# Variants of a minibinder against chloroplast ribosomal protein L16

The starting design was a 94-residue helical minibinder set against chloroplastic 50S ribosomal protein L16 from Magnoliopsida. All structures and binding outcomes here came from computation, not experiment.

Target: MCFGRYALQALEPAWITSRQIEAGRRAITRNVRRGGKIWVRIFPDKPVTVRPTETRMGSGKGSPEYWVAVVKPGRILYEMGGVAENIARKAISIAASKMPIRTQFIISG

Starting design: DEETEEDKKVPKKEKRRRMLKLLRRLRKVAKEAYTSETTEGTVDKYFSIGRRSLEAMMFLRGKARAGRLRLSALRKAERELKKLKEELKEVQAQ

Folding the sequences together gives this model.
Amino acid sequence: MCFGRYALQALEPAWITSRQIEAGRRAITRNVRRGGKIWVRIFPDKPVTVRPTETRMGSGKGSPEYWVAVVKPGRILYEMGGVAENIARKAISIAASKMPIRTQFIISG
Amino acid sequence: DEETEEDKKVPKKEKRRRMLKLLRRLRKVAKEAYTSETTEGTVDKYFSIGRRSLEAMMFLRGKARAGRLRLSALRKAERELKKLKEELKEVQAQ
């Protein structure tokens, strides 16, 4: 915990896609409104190539890639502050539903 | 896409060096966009900046894997980097 009072913590290993990260970020932001602040603690720095049987369509167009963050159990995914605990729990619950793994809500003590 | 006379004069090693520098800079922009403190008013702009930065990196990496890392691709990615950096500064000033 580095930034906020509340956090979402991964309980399982996963590759979390950039789309999933942004879905959680949006969910939290919408629920904390103007009073809340959000930090994303993971960064999708691993490129993954989806390669069907056909492999030589050339560069760019025919080589779909996407980005993932490699997450181990215990990794903090999001932090937030500037809101009451009940609001944080709601926002984190929605963000958790966007994750491909089990997570837990934690409070900085 | 087509190899020009200018491309022939610039060593492959130099084009790769320029690509690696652009990838590092794009990664820095993407990381900042993804990890910045966001609000309802800024979230979509940060998302756009982050995604476009990663897409520019994939564009360069794709060209390099295909053996088609031309000066035009490097210039295109550099223009996108400059635009993304400007947009990042603007959204951070809000």

The binder met the target through its second and third helices and the loop between them. On helix 2, R27, A30, K31 and Y34 gathered around target F43, and R27 formed a salt bridge with target D45. In the loop, E37 paired with target K37, while T38 shared a backbone hydrogen bond with target I38. Helix 3 began against a target helix, with V43, D44 and F47 facing the patch formed by target E22, R25, R26 and T29. Farther along, binder L54, M57 and M58 lay against target W67, and binder R65 paired with target E65.

## 1. E40Y

The E40Y variant ranked about level with the starting design, which was retained. The loop glutamate had only grazed target T29 and R33, whereas tyrosine rested against both. The added contact brought no clear predicted benefit.

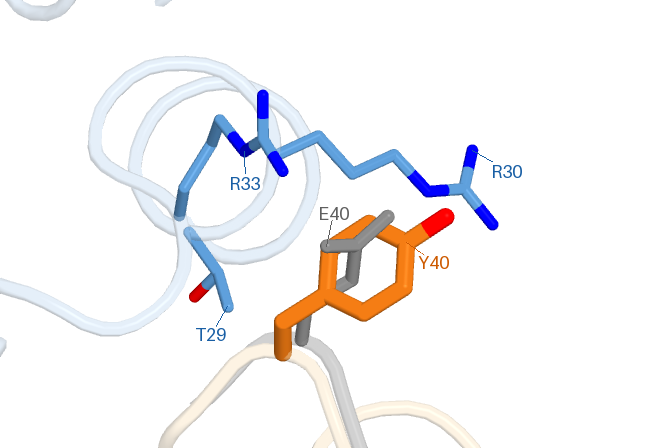
E40Y, with the old side chain in gray, the new one in orange and target T29, R30 and R33 in blue. The close-ups each come from a single predicted structure, whose polar contacts are dashed; the text follows the consensus of the predictions, so the two can differ.

## 2. L54M

L54M underperformed the starting design in silico. In helix 3, leucine had lain against target W67 and hydrogen-bonded to it through the backbone. Methionine is also hydrophobic, but longer and more flexible, and may have fitted the ring less well. Its variant could not be placed reliably.

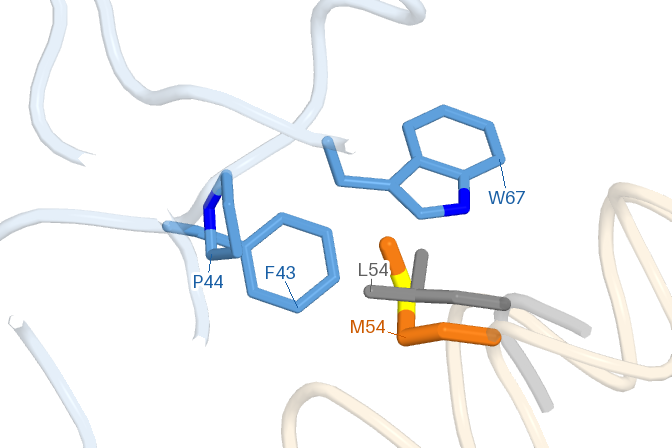
L54M beside target F43, P44 and W67.

## 3. K31L

Swapping K31 for leucine was predicted to be damaging. This helix 2 lysine had leaned on target F43, plausibly through the hydrocarbon part of its side chain. The leucine variant had no dependable binding geometry, so why a more hydrophobic residue did worse remained unclear.

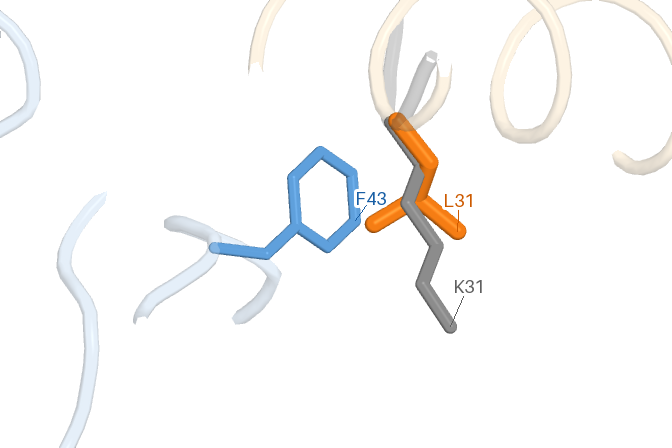
K31L laid onto the earlier design's pose, with target F43.

## 4. L54I

L54I ranked worse than the starting design. Isoleucine matches leucine in size but branches closer to the backbone, which may have spoiled the fit against target W67. The modelled complex was too uncertain to confirm this.

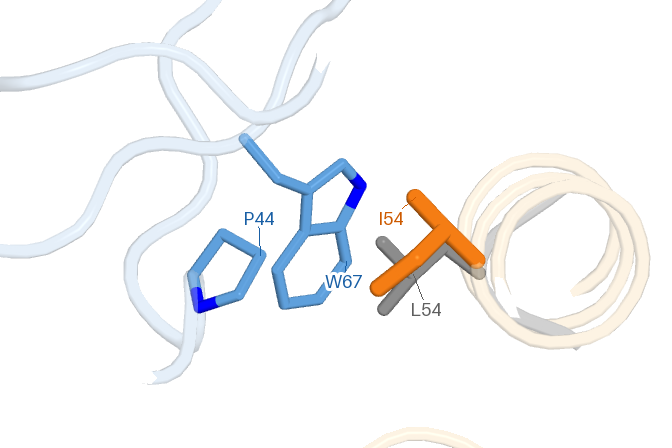
L54I near target P44 and W67.

## 5. Y34Q

The Y34Q swap underperformed in silico. From helix 2, tyrosine had spanned I21 and E22 on a target helix and F43 and P44 on a target loop. Glutamine probably lacked the broad surface needed to cover both, though no trustworthy arrangement emerged for the variant.

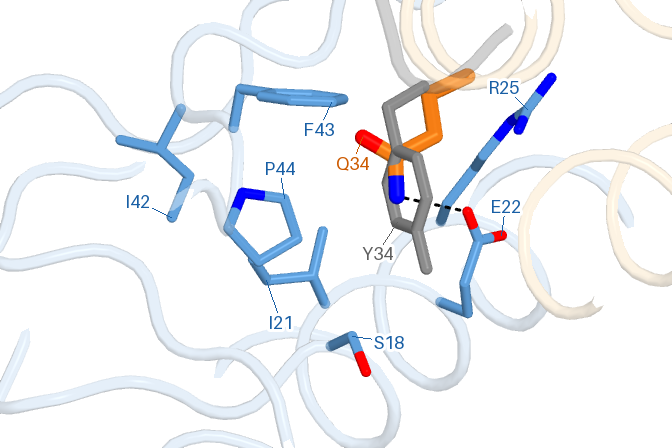
Y34Q among target I21, E22, R25, F43 and P44.

## 6. Q92E

Q92E was predicted to be tolerated, without a gain, and was not kept. Neither residue at this helix 4 position made steady contact with the target. Elsewhere, binder D44 gained a salt bridge to target R25 and binder F47 reached target V40, while binder A33 and Y34 lost contacts with target R25 and E22, respectively.

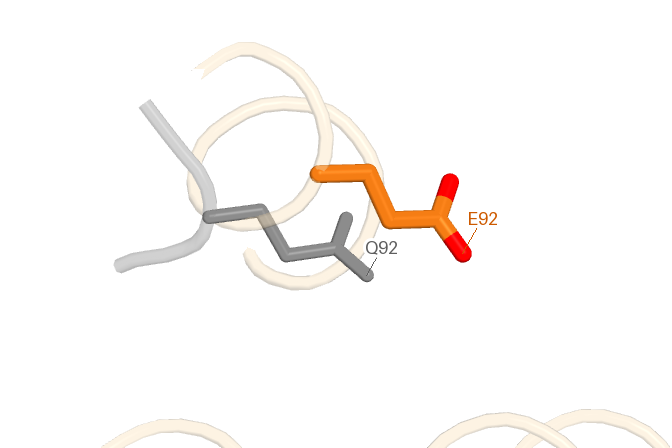
Q92E, with no target residue close enough to draw.

## 7. R27L

With R27L, the design ranked worse. The helix 2 arginine had contacted target F43 and D45 and formed a salt bridge with the latter. Leucine cannot pair with an acid, a likely reason for the decline, although the variant's position on the target was unresolved.

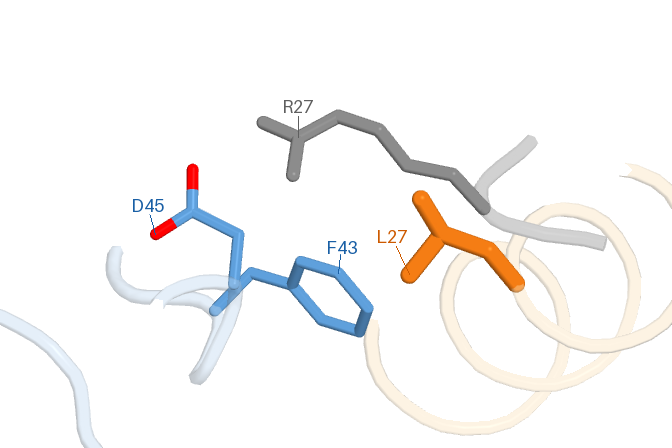
R27L beside target F43 and D45.

## 8. R65F

R65F left the ranking essentially unchanged and was set aside. The swap removed a salt bridge from helix 3 to target E65, and phenylalanine only brushed target R51 and K61. Binder L54 gained contact with target F43, while binder Y34 lost target I21. The salt bridge appeared dispensable in this setting.

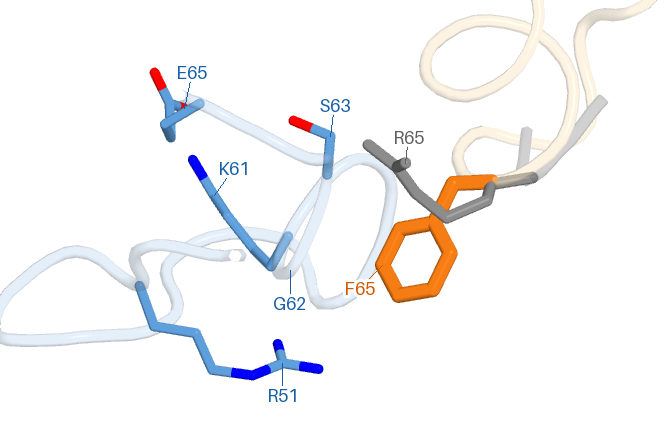
R65F near target R51, K61 and E65.

## 9. Y46R

Y46R was predicted to be damaging. The helix 3 tyrosine had made only glancing contact with target R25, so lost contact explained little. Arginine may have been repelled by that residue or disturbed the binder's fold, but there was no reliable model of the complex to inspect.

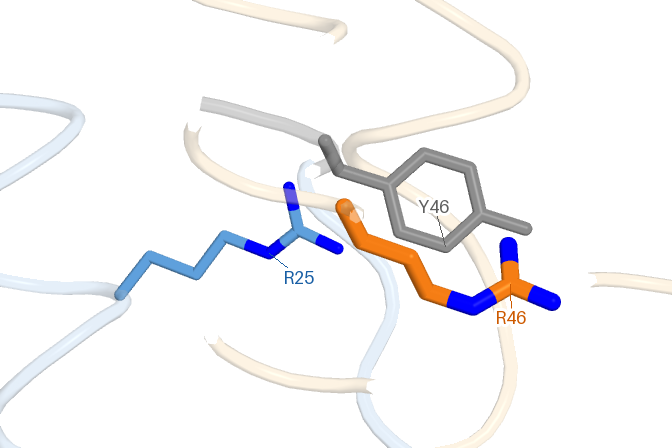
Y46R beside target R25.

## 10. V43Q

The V43Q variant underperformed the starting design in silico. Early in helix 3, valine had nestled against target R25 and T29. The longer, polar glutamine may have suited this close approach poorly, though its placement was uncertain.

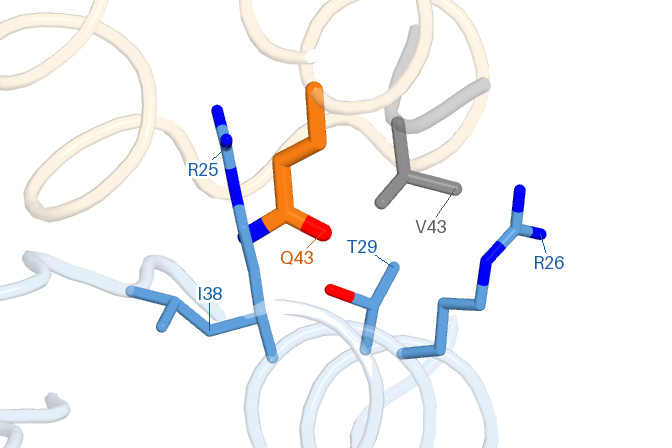
V43Q laid onto the earlier design's pose, with target R25, R26, T29 and I38.

## 11. L54V

L54V ranked worse, leaving the starting design as the best design so far. Valine may have been too short to reproduce leucine's contact with target W67, and no dependable complex emerged. Together with methionine and isoleucine, it suggested that this position needed leucine's shape as well as its hydrophobicity.

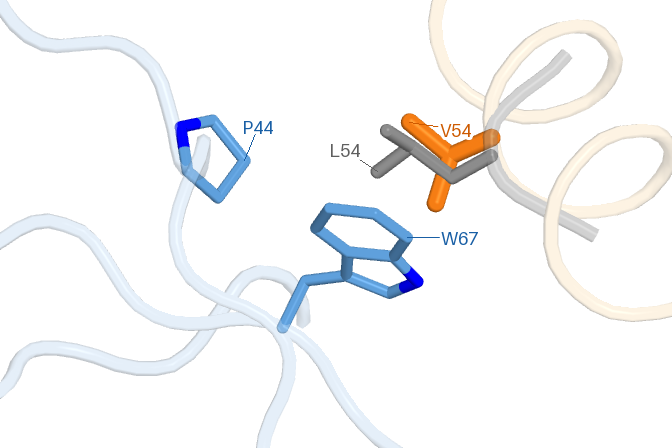
L54V near target P44 and W67.

## 12. T38Q

T38Q outperformed the starting design in silico by a wide margin and became the best design so far. The loop residue kept its backbone hydrogen bond with target I38 but no longer rested against target R25. Binder D44 gained a salt bridge to that arginine, and binder L54 reached target F43. Binder A33 lost its hydrogen bond to target R25, and binder Y34 lost contact with target E22.

Several of these shifts had also accompanied the neutral Q92E swap, so the contacts did not readily explain so large a gain.

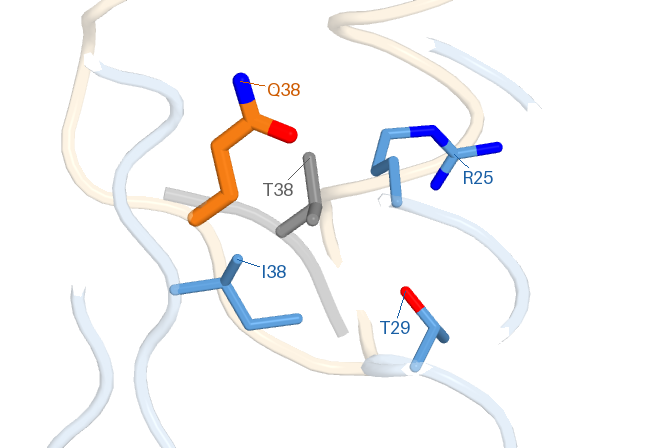
T38Q beside target R25, T29 and I38.

## 13. F47T

Added to the T38Q design, F47T ranked far worse and was dropped. The helix 3 phenylalanine had covered target E22 and R25. Threonine still touched the glutamate and hydrogen-bonded to the arginine, but binder D44 lost its salt bridge to target R25. The small polar side chain apparently could not make up for the missing nonpolar surface.

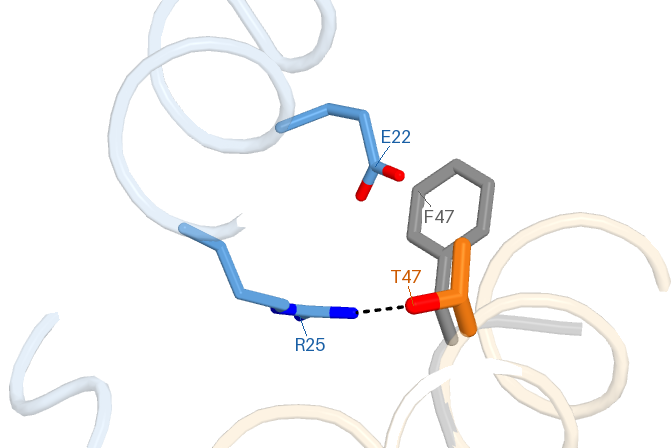
F47T facing target E22 and R25.

## 14. M58S

M58S was predicted to be advantageous and joined T38Q in the best design so far. In helix 3, methionine had lain against target E65 and W67. Serine hydrogen-bonded to both and stayed close against the glutamate. Binder R61 also reached target W67, and binder R65 bonded to the backbone of target S63, although binder L54 lost its backbone hydrogen bond. A small hydroxyl group plausibly suited this partly polar strand and left room for neighboring side chains.

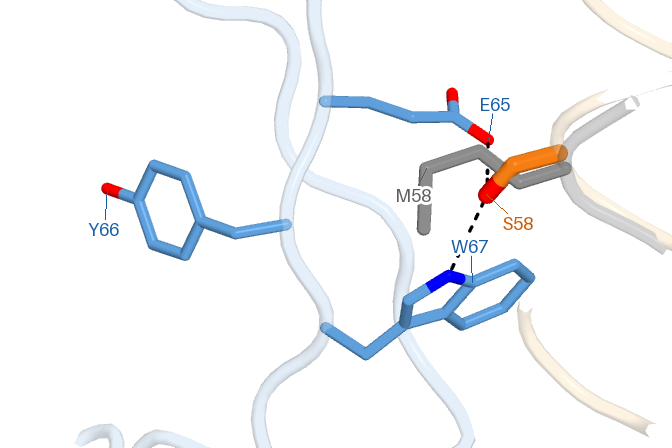
M58S beside target E65, Y66 and W67.

## 15. Q38S

Q38S underperformed the best design so far in silico, so glutamine stayed. Serine preserved the backbone hydrogen bond with target I38, binder Y34 gained a hydrogen bond to target E22, and binder D44 paired with target R26. These contacts did not account for the decline. Since glutamine outranked both serine and threonine, its longer reach may have mattered.

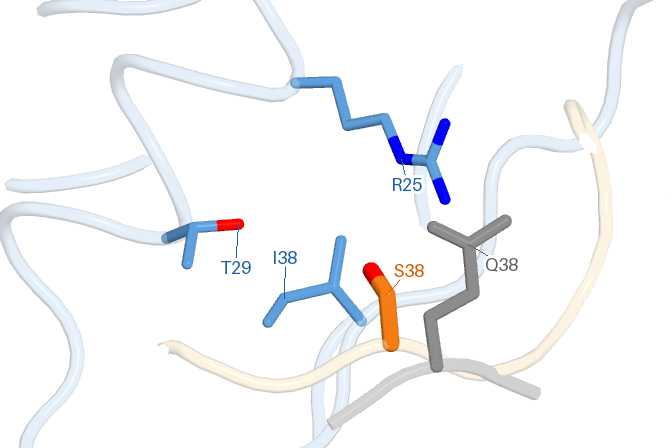
Q38S near target R25, T29 and I38.

## 16. F47I

The F47I variant ranked better, and the swap was carried forward with T38Q and M58S. Isoleucine kept phenylalanine's contacts with target E22 and R25 and added target R26. Backbone hydrogen bonds returned from binder A33 to target R25 and from binder L54 to target W67. Binder Y34 also met target R25, while binder L54 left target F43. Given the threonine result, this site seemed to favor nonpolar bulk against the stems of the charged target side chains, with no need for a ring.

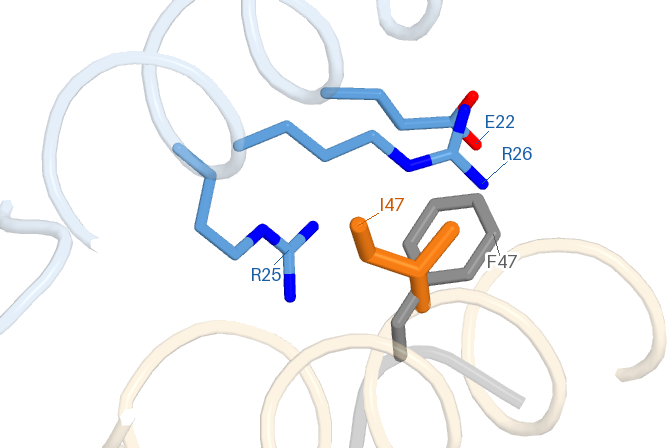
F47I facing target E22, R25 and R26.

## 17. Y34M

Y34M was predicted to be severely damaging relative to the best design so far. Methionine maintained tyrosine's contacts with target R25, F43 and P44 but lost target I21. As with glutamine, a flexible chain seemed a poor substitute for a broad ring spanning the target's helix and loop, and tyrosine was retained.

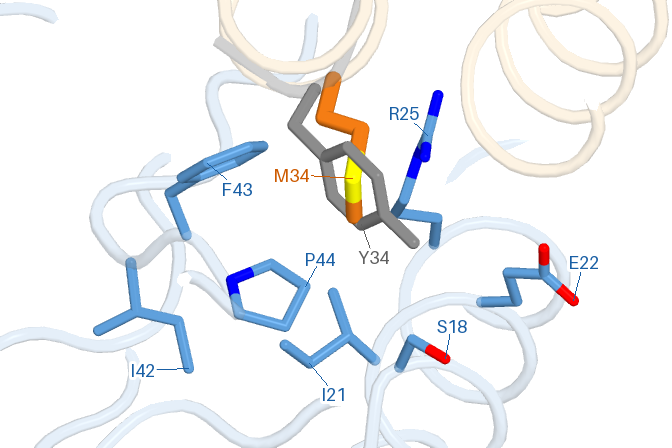
Y34M among target I21, E22, R25, F43 and P44.

## 18. M57V

M57V ranked on a par with the best design so far and was not adopted. Both helix 3 side chains contacted target W67, which may explain the tolerance. Binder R27 exchanged its salt bridge with target D45 for a hydrogen bond to that residue's backbone, and shifted from target F43 to W67. Binder L54 lost its backbone hydrogen bond.

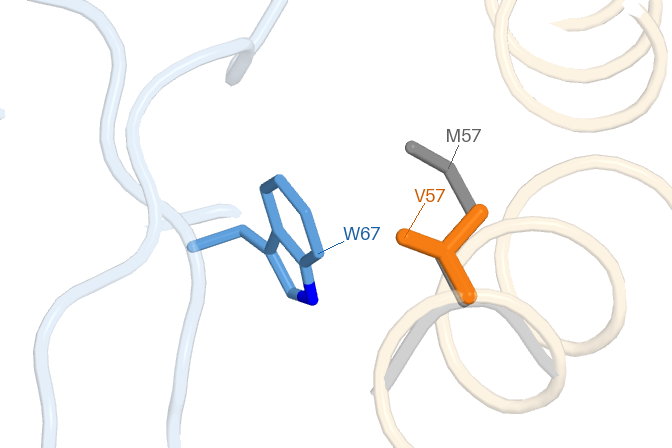
M57V beside target W67.

## 19. T39N

The T39N swap was predicted to be tolerated but did not displace the best design so far. The loop threonine had skimmed target T29, G36 and K37, and asparagine skimmed only the first two. Binder L54 gained contact with target F43. Position 39 appeared peripheral to the interface.

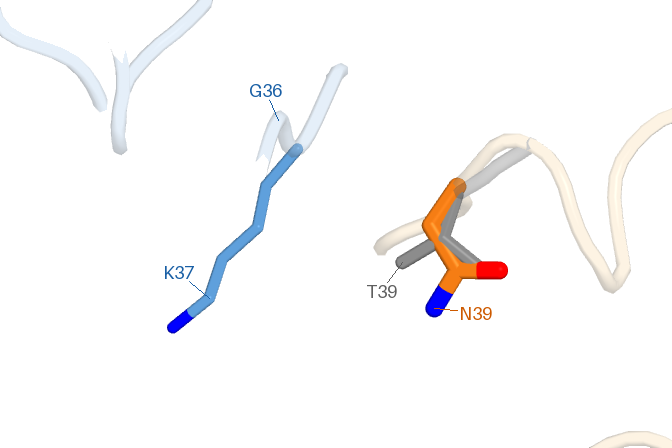
T39N near target G36 and K37.

## The resulting design

The best design overall combined T38Q, F47I and M58S. It ranked far better than the start, and its interface was predicted with confidence.

Final design: DEETEEDKKVPKKEKRRRMLKLLRRLRKVAKEAYTSEQTEGTVDKYISIGRRSLEAMSFLRGKARAGRLRLSALRKAERELKKLKEELKEVQAQ

In the final model, binder Q38 lay against target I38 and hydrogen-bonded to target R25, a possible reason for glutamine's advantage. Binder E40 and R61 formed salt bridges with target R33 and E65, respectively.

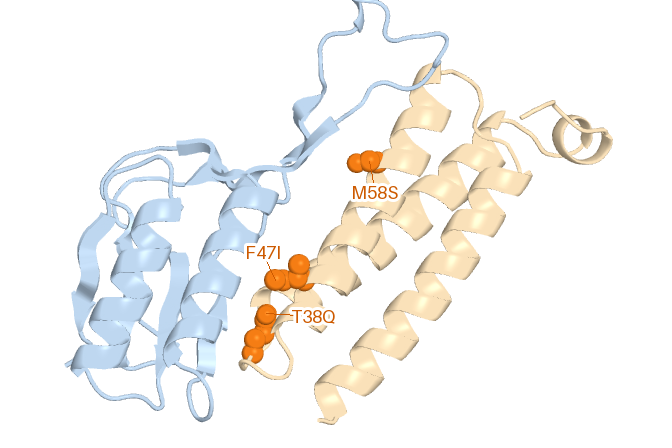
The final complex, with the target in pale blue, the binder in pale orange and side chains that differ from the start as orange spheres.

## What this target wants from a binder

Around target F43, the predictions favored tyrosine at binder position 34, lysine at 31 and arginine at 27, within reach of target D45. Along the target helix bearing R25, they favored branched hydrophobic residues, valine at binder position 43 and isoleucine at 47. In the binder's loop, they preferred glutamine at 38, its backbone bonded to target I38. At target W67 and E65, they favored leucine at binder position 54 and a small, hydrogen-bonding serine at 58.

On the binder, the predictions argued against removing the ring at 34, placing polar residues at 43 or 47, shortening residue 38, or introducing arginine at 46. The swaps tried at 39, 40, 57, 65 and 92 made little difference. Hydrophobicity alone was a poor guide to predicted binding, since leucine at 27 or 31 and every hydrophobic replacement tried for L54 ranked worse.